Engineer: The target is a Transposase IS200-like domain-containing protein from Planctomycetota, with this sequence: MRLQDDPIAFFLTWTCYGTWMPGDDRGWTKWHCGDQVPQPRLADWCRDKMVDSAVLLLPEQRTMIESVVREHCEKRCWCLHAVNCRTNHCHVVVTAPNYDGEQVRDQLKSWGKRRMKERERQLGVAEECVRDRWWTRKGSVRYLFDEDSLSAATTYASEAQDVGGSSANSL

The starting design is a 71-residue minibinder: MKKFFELLGRWAMRISAKLIGEKYKGMSDEELEEKVKKDPKLKKELEEQFKKQFPKNKRMQRIFFKFLEEL

The predicted pose of the binder on its target:
């Protein structure tokens, strides 16, 4: 069916789970992560609201996501051309000829989520407070069919991380 | 411009060579290219292995086979 549309690479993008929730207050995370939850009915109500917490990636989290992408591509023998993880989304340019771009994207998202959860446990986060939602569903896949588009995508992913300065500005 | 085609060709050579034999896993890219230049049978084995791994992606096959031809 797609023999005429053989891509040489994929430009992948996915975003972090939303940054806003109805009735937001700064105390939600504290209530769910501490021993300060005073009553069962309050805990039930708080659990119903926790699902809406937003994700903004810290610099070390961005570095960890990029490392997961590199490690997974190395393990799968995929040719990684660029990876750039920002505060609220990630770009990847990769060659993986026997996979669909959506499969590649979803594998990378899955391993990124696992690494983030593992890190929270290592830091002593109580299991009930370990975040389960890191990414929005799906993301985007752009199929690349020639050197010019591969070069442009690779440059875009690599250079865009320096908008307004060096990568140090992405605190 | 043809930089990415050479990069993809070297990548394809490396992954195909890994499947042919353990001895290629430790070679540098330069060492592997030299062996392929000198050994038409190895060149054919690499082509066959790549077709076996990626039978549906004809564009990547053409990129790799051209790379091997130009070594």
């Amino acid at each position: 069916m797609r023999l005429q549309d053989d891509p040489i690479a994929f430009f992948l993008t996915w975003t972090c789970y939303g940054t806003w929730m109805p009735g937001d207050d700064r105390g939600w995370t504290k209530w769910h992560c501490g021993d300060q939850v005073p009553q069962p009915r309050l805990a039930d109500w708080c659990r119903d609201k926790m699902v809406d917490s937003a994700v903004l990636l810290l610099p070390e989290q961005r570095t960890m996501i990029e490392s997961v992408v590199r490690e997974h591509c190395e393990k799968r023998c995929w040719c990684l051309h660029a990876v750039n993880c920002r505060t609220n989304h990630c770009h990847v340019v990769v060659t993986a000829p026997n996979y669909d771009g959506e499969q590649v994207r979803d594998q990378l998202k899955s391993w990124g989520k696992r690494r983030m959860k593992e890190r929270e446990r290592q830091l002593g986060v109580a299991e009930e407070c370990v975040r389960d939602r890191w990414w929005t569903r799906k993301g985007s896949v752009r199929y690349l069919f020639d050197e010019d588009s591969l070069s442009a995508a690779t440059t875009y992913a690599s250079e865009a991380q320096d908008v307004g300065g060096s990568s140090a500005n992405s605190l | 411009m043809k930089k990415f085609f050479e990069l993809l060709g070297r990548w394809a050579m490396r992954i195909s060579a890994k499947l042919i034999g353990e001895k290629y896993k430790g070679m540098s890219d330069e060492e592997l290219e030299e062996k392929v230049k000198k050994d038409p049978k190895l060149k054919k084995e690499l082509e066959e292995q790549f077709k076996k791994q990626f039978p549906k992606n004809k564009r990547m096959q053409r990129i790799f086979f051209k790379f091997l031809e130009e070594l």

Where do they meet?

Analyst: The binder's first helix lays Phe4 against target Glu147, Leu150, Ser151 and Thr154, while its Leu8 and Trp11 cover strand residues Ile8, Cys79 and Thr95 of the target. Binder loop residues Phe54 and Asn57 sit around target Pro97, and the fourth helix brings Arg59 and Met60 against target Ile8. These structures and all the binding effects are model predictions, so experiments might show something different.

Engineer: What happens with M1H and I63Y together?

Analyst: Predicted binding is about the same, so the starting sequence remains the working design. At the binder's tip, histidine only grazes target Glu147, as methionine does. Tyr63, in the fourth helix, rests on target Ile8 and Glu147 where isoleucine hardly reaches the surface, but binder Phe4 loses its packing on Glu147.

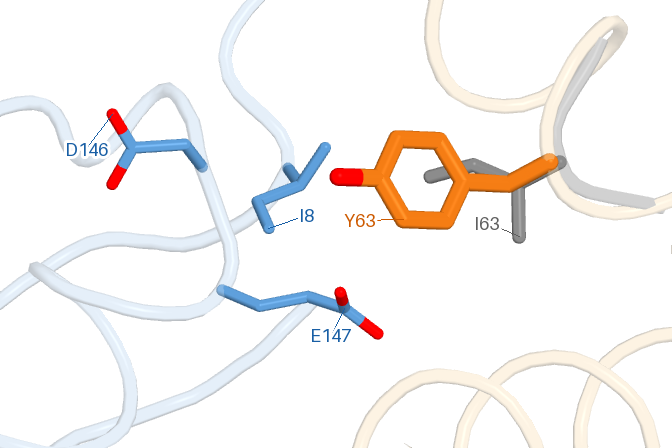
I63Y beside target Ile8, Asp146 and Glu147, with the old side chain gray, the new one orange and target residues blue. The close-ups each come from a single predicted structure, whose polar contacts are dashed; the text counts only contacts that most of the models share.

Engineer: And M60L, in the fourth helix?

Analyst: That design is predicted to bind better and becomes the working design. Leucine covers the same target residues as methionine: Ile8, Thr95 and Pro97. Its branched, less flexible side chain may suit this largely nonpolar patch. Elsewhere, binder Leu7 and Leu8 gain contact with target Cys79, and Leu8 with His81, although hydrogen bonds to target Asp6 are lost.

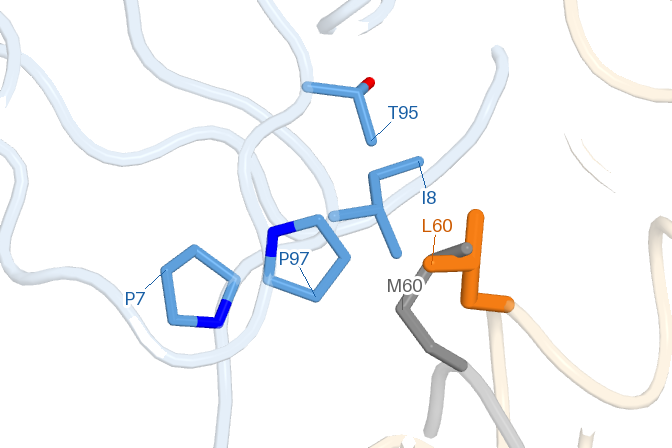
M60L among target Pro7, Ile8, Thr95 and Pro97.

Engineer: What about F4P with L7W, both in the first helix?

Analyst: The prediction is essentially unchanged, and neither is kept. Pro4 holds target Leu150 and Ser151 but gives up phenylalanine's contacts with His81 and Thr154. Trp7 retains leucine's contact with target Cys79, adds His81 and hydrogen-bonds to the Leu80 backbone. One replacement may offset the other.

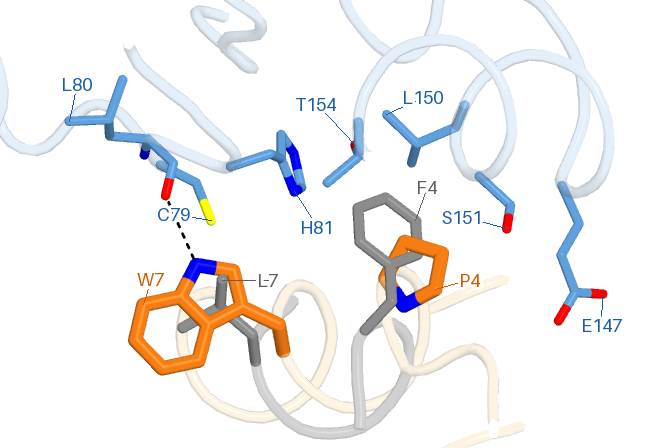
F4P and L7W with target Cys79, Leu80, His81, Leu150, Ser151 and Thr154.

Engineer: How does the loop replacement F54M fare?

Analyst: It gives a predicted loss, so Phe54 stays. The ring lies against target Pro97 and Asn98, whereas methionine reaches only Pro97. A flat aromatic face probably covers this target loop better than a flexible chain does.

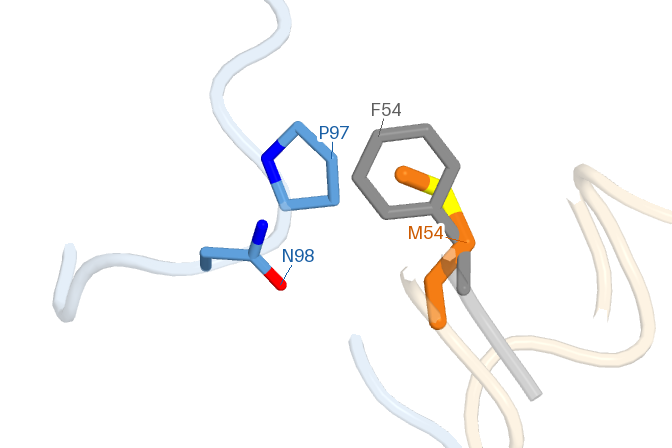
F54M next to target Pro97 and Asn98.

Engineer: What does L8F do in the first helix?

Analyst: It is predicted to bind far worse and is dropped. Binder Leu8 nestles against target Cys79, His81 and Thr95, while phenylalanine only skims Cys79 and Thr95. The larger residue makes less contact, which suggests that a rigid ring cannot settle where leucine fits.

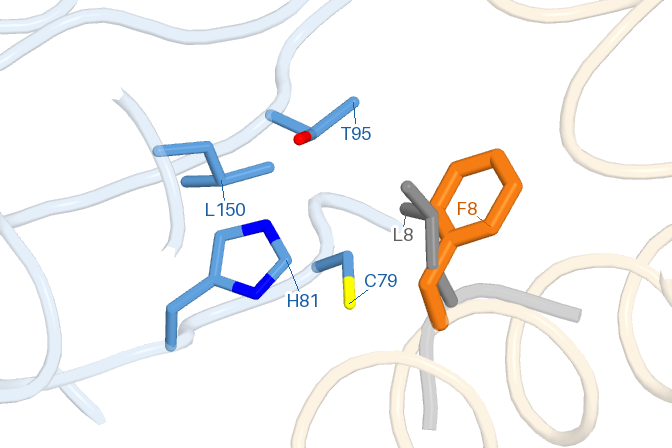
L8F with target Cys79, His81, Thr95 and Leu150.

Engineer: And I63L?

Analyst: Predicted binding holds level, and Ile63 remains. Leucine keeps the contact with target Glu147 and adds Ile8, while binder Arg59 switches its salt bridge from target Glu147 to Asp5. As with tyrosine, extra contact from position 63 brings no evident benefit.

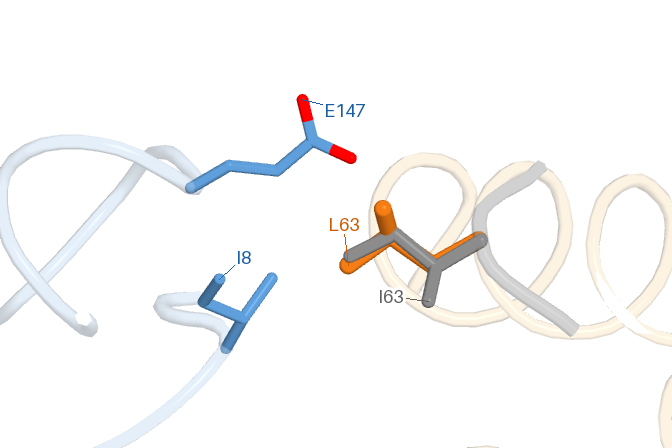
I63L beside target Ile8 and Glu147.

Engineer: Suppose I15Q, in the first helix, comes with L60V.

Analyst: There is no real predicted change, so the working design stands. Gln15, like isoleucine, only brushes target Cys77. The shorter Val60 keeps target Ile8 but loses Thr95 and Pro97, while binder Asn57 picks up Pro97. A smaller branched residue seems tolerable at 60, at least in this pairing.

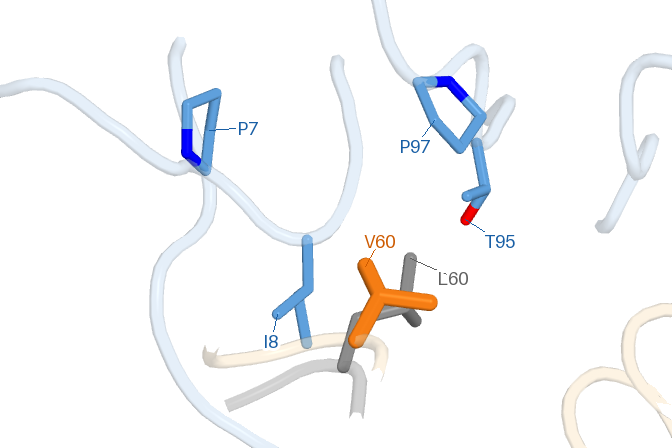
L60V with target Pro7, Ile8, Thr95 and Pro97.

Engineer: What comes of F4L plus L8W?

Analyst: A large predicted loss, and both are discarded. Leu4 lacks phenylalanine's reach to target Thr154. Trp8 keeps only target His81, losing Cys79 and Thr95, and binder Leu7 also comes off Cys79. Given L8F, bulk at position 8 is the likelier cause, though Leu4 may contribute.

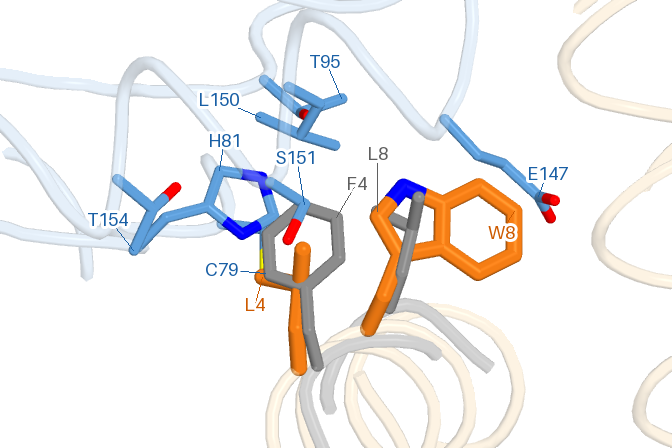
F4L and L8W with target Cys79, His81, Thr95, Leu150 and Thr154.

Engineer: How about N57Y in the loop, together with L60F?

Analyst: This design is predicted to bind much worse, and neither replacement carries forward. Tyr57 trades asparagine's hydrogen bond to the target Pro7 backbone for hydrogen bonds to Asn98, and adds packing there and on Pro97. Phe60 touches the same target residues as leucine. The contacts don't explain so large a loss, though two new rings near Pro97 might crowd the site.

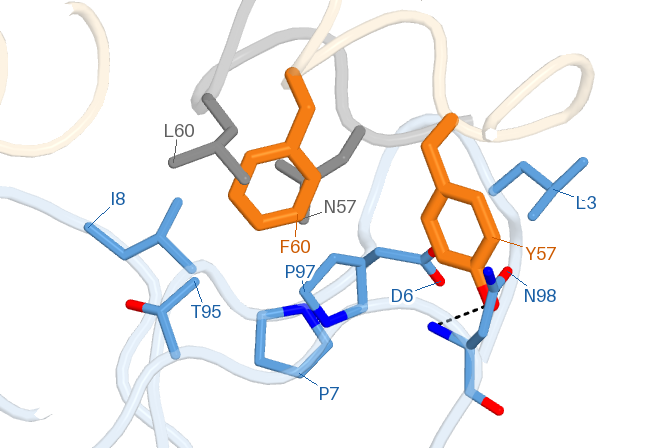
N57Y and L60F among target Asp6, Pro7, Ile8, Thr95, Pro97 and Asn98.

Engineer: And L7H with W11Y, in the first helix?

Analyst: The pair is predicted to bind worse and is set aside. His7 still meets target Cys79. Tyr11 preserves tryptophan's hydrogen bond to the target Cys77 backbone and its contacts with Trp78, Cys79, Thr95 and Pro97, but binder Leu60 loses target Ile8. Both new side chains offer less nonpolar surface, which may matter, but their effects can't be separated.

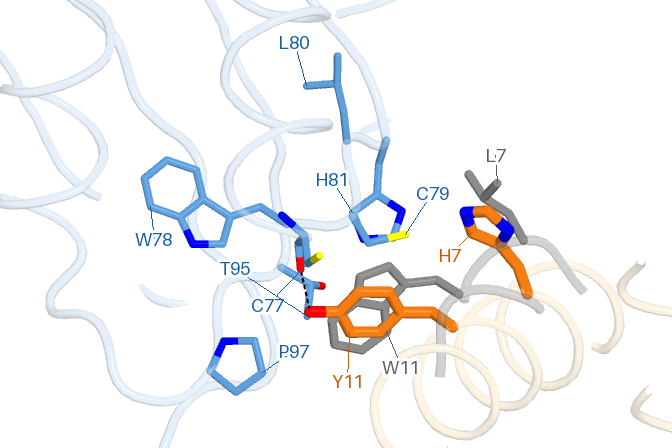
W11Y and L7H with target Cys77, Trp78, Cys79, Thr95 and Pro97.

Engineer: What does Q53R do in the third helix?

Analyst: It leaves predicted binding where it is, and Gln53 stays. Either residue hydrogen-bonds to target Asn98 through its own backbone, an interaction that needs no particular side chain.

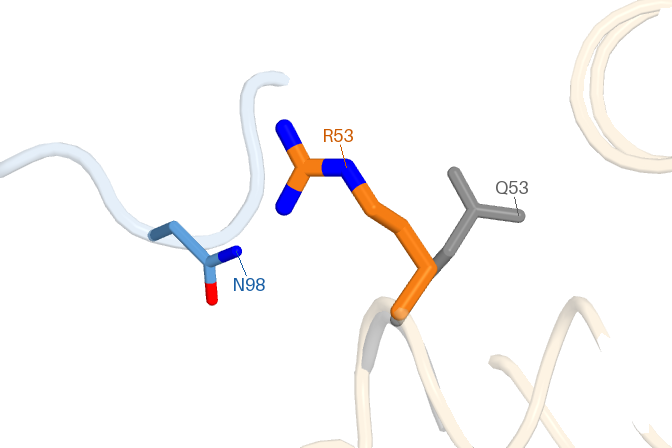
Q53R beside target Asn98.

Engineer: What about F4Y and L7I?

Analyst: They bring a predicted gain, and both enter the working design. Tyr4 keeps target Leu150, Ser151 and Thr154, leaves His81, and adds packing on Glu147. The backbones of binder Tyr4 and Phe5 now hydrogen-bond to that glutamate, while Ile7 makes only faint contact with target Cys79, where leucine sits firmly. An acidic side chain suits the free backbone NH groups at the start of a helix, so better seating there may explain the gain, though neither replacement can take sole credit.

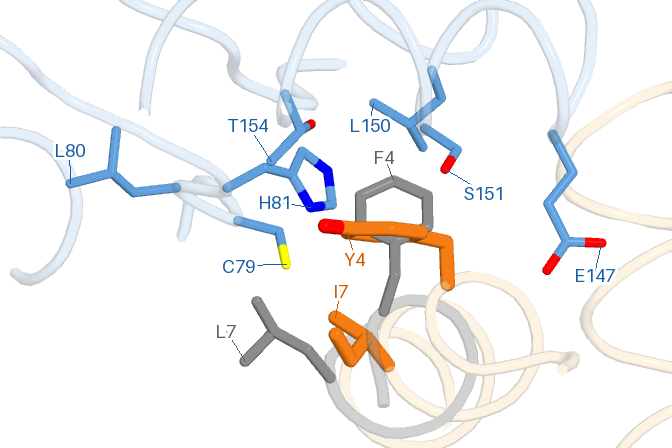
F4Y and L7I with target Cys79, His81, Glu147, Leu150, Ser151 and Thr154.

Engineer: And R59K with L60G?

Analyst: The predicted loss is large, and neither is adopted. In the working design, Arg59 lies against target Asp5, Ile8 and Phe145, and Leu60 covers Ile8, Thr95 and Pro97. The variant can't be placed reliably on the target, so its contacts are unknown. Glycine removes the nonpolar side chain and tends to destabilize helices, a plausible cause, though lysine may share the blame.

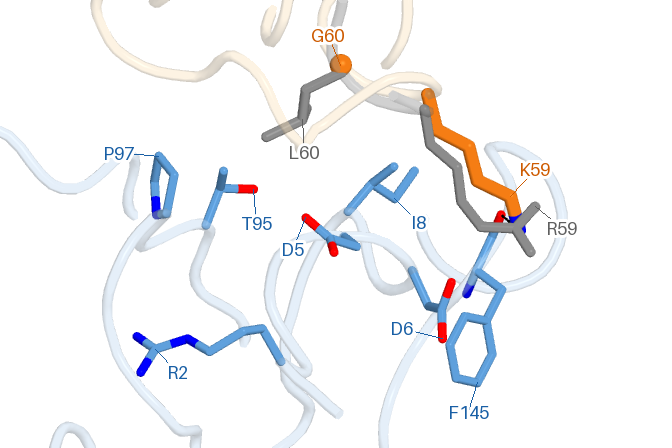
R59K and L60G with target Asp5, Ile8, Thr95, Pro97 and Phe145.

Engineer: How does K2N fare, just before the first helix?

Analyst: It comes out about even in predicted binding, so Lys2 is retained. Lysine scarcely meets target Glu147, whereas asparagine rests on it and hydrogen-bonds to its backbone and to target Asp148. Binder Phe5 loses its own bond to Glu147, and the new polar contacts may do little more than replace those with water.

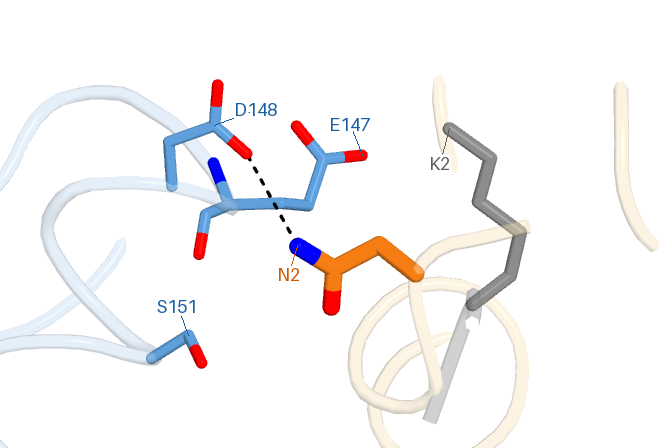
K2N near target Glu147, Asp148 and Ser151.

Engineer: What happens with R59Y alone?

Analyst: The design is predicted to bind worse, so Arg59 stays. Tyrosine keeps target Ile8 but leaves Asp5 and Phe145 for Asp146 and Glu147, hydrogen-bonding to the latter. Binder Leu60 also loses target Thr95. Arginine's positive charge probably suits these acidic surroundings better, even without a fixed salt bridge.

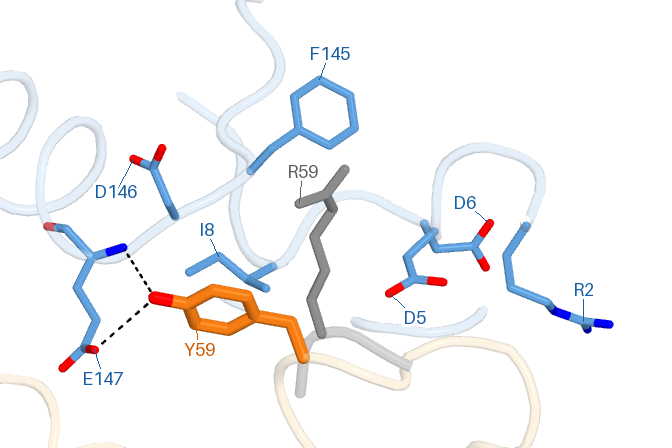
R59Y among target Asp5, Ile8, Phe145, Asp146 and Glu147.

Engineer: And I7M?

Analyst: No appreciable difference is predicted, and Ile7 remains. Isoleucine lightly touches target Cys79 and His81, and methionine only grazes His81, so neither seems to contribute much directly.

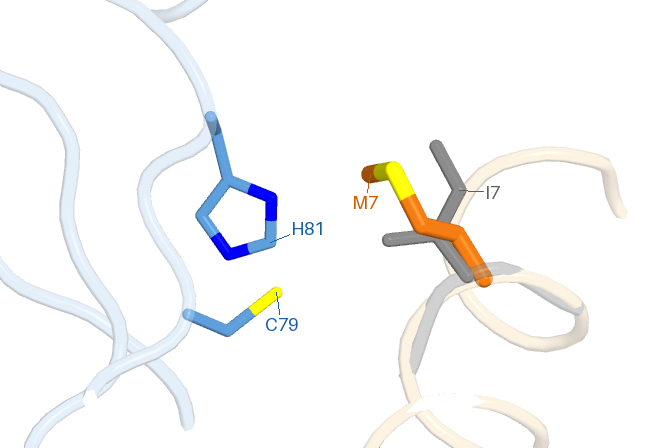
I7M beside target Cys79 and His81.

Engineer: What about K18A, in the first helix, with L60R?

Analyst: That combination is predicted to bind far worse and is rejected. No dependable bound arrangement emerges for it. Binder Lys18 has only a glancing contact with target Cys77 to lose, whereas Leu60 sits on target Ile8, Thr95 and Pro97. Putting a charge into that patch is the likelier problem, although the pairing doesn't isolate it.

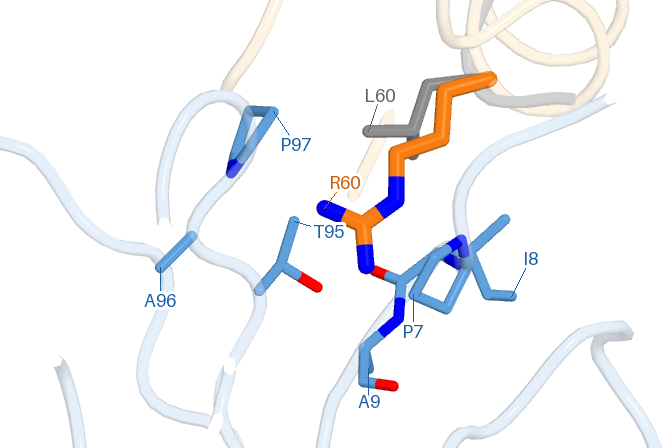
L60R, laid onto the earlier design's pose, with target Pro7, Ile8, Thr95 and Pro97.

Engineer: And I15V with Q53N?

Analyst: This is a predicted gain, and the working design takes both. Val15 has less contact with target Cys77 than isoleucine does, and Asn53 keeps the same backbone hydrogen bond to target Asn98. Binder Asn57 shifts from target Asp6 and Pro7 to Pro97. These contacts don't clearly explain the gain or show which replacement supplies it.

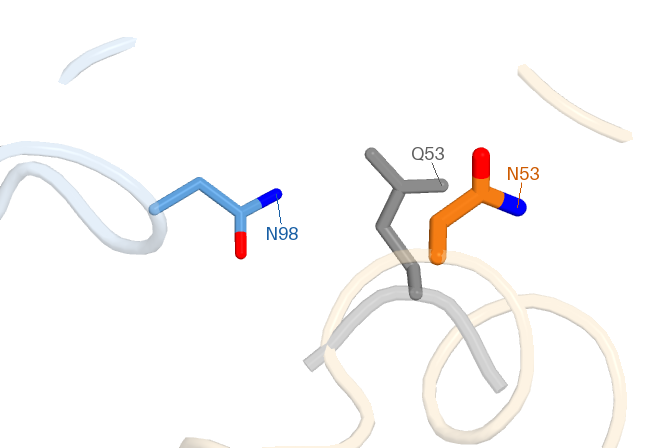
Q53N next to target Asn98.

Engineer: Which design is best overall?

Analyst: The one carrying F4Y, L7I, I15V, Q53N and M60L. It is predicted to bind far better than the start, and its interface is modelled with confidence. Its sequence is: MKKYFEILGRWAMRVSAKLIGEKYKGMSDEELEEKVKKDPKLKKELEEQFKKNFPKNKRLQRIFFKFLEEL

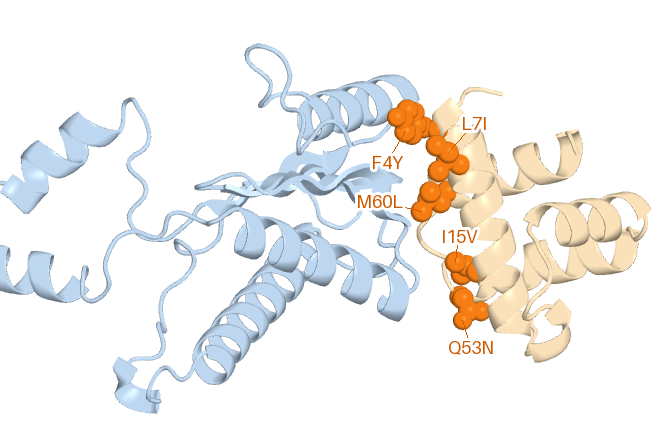
The whole final complex, with the target pale blue, the binder pale orange and the side chains that differ from the start as orange spheres.

Engineer: So what does this target want from a binder?

Analyst: The predictions favor medium-sized aliphatic side chains at binder positions 8 and 60, covering target Ile8, His81, Thr95 and Pro97. Leucine suits both, and valine appears tolerable at 60. Around them they favor aromatics: Tyr4 on the target helix bearing Leu150 and Thr154, Trp11 across target Cys79, Thr95 and Pro97, and Phe54 on target Pro97 and Asn98. Binder Arg59 suits the acidic edge, and the binder's backbone supplies hydrogen bonds to target Glu147, Asn98 and Asp6.

They disfavor aromatic rings at binder position 8, methionine at 54 and tyrosine at 59. Glycine, arginine or phenylalanine at 60 and tyrosine at 11 also look risky, though each appears only alongside another replacement. Added contacts at positions 2 and 63 bring no predicted gain, so the predictions favor side chains that fit the central patch over extra contacts at its rim.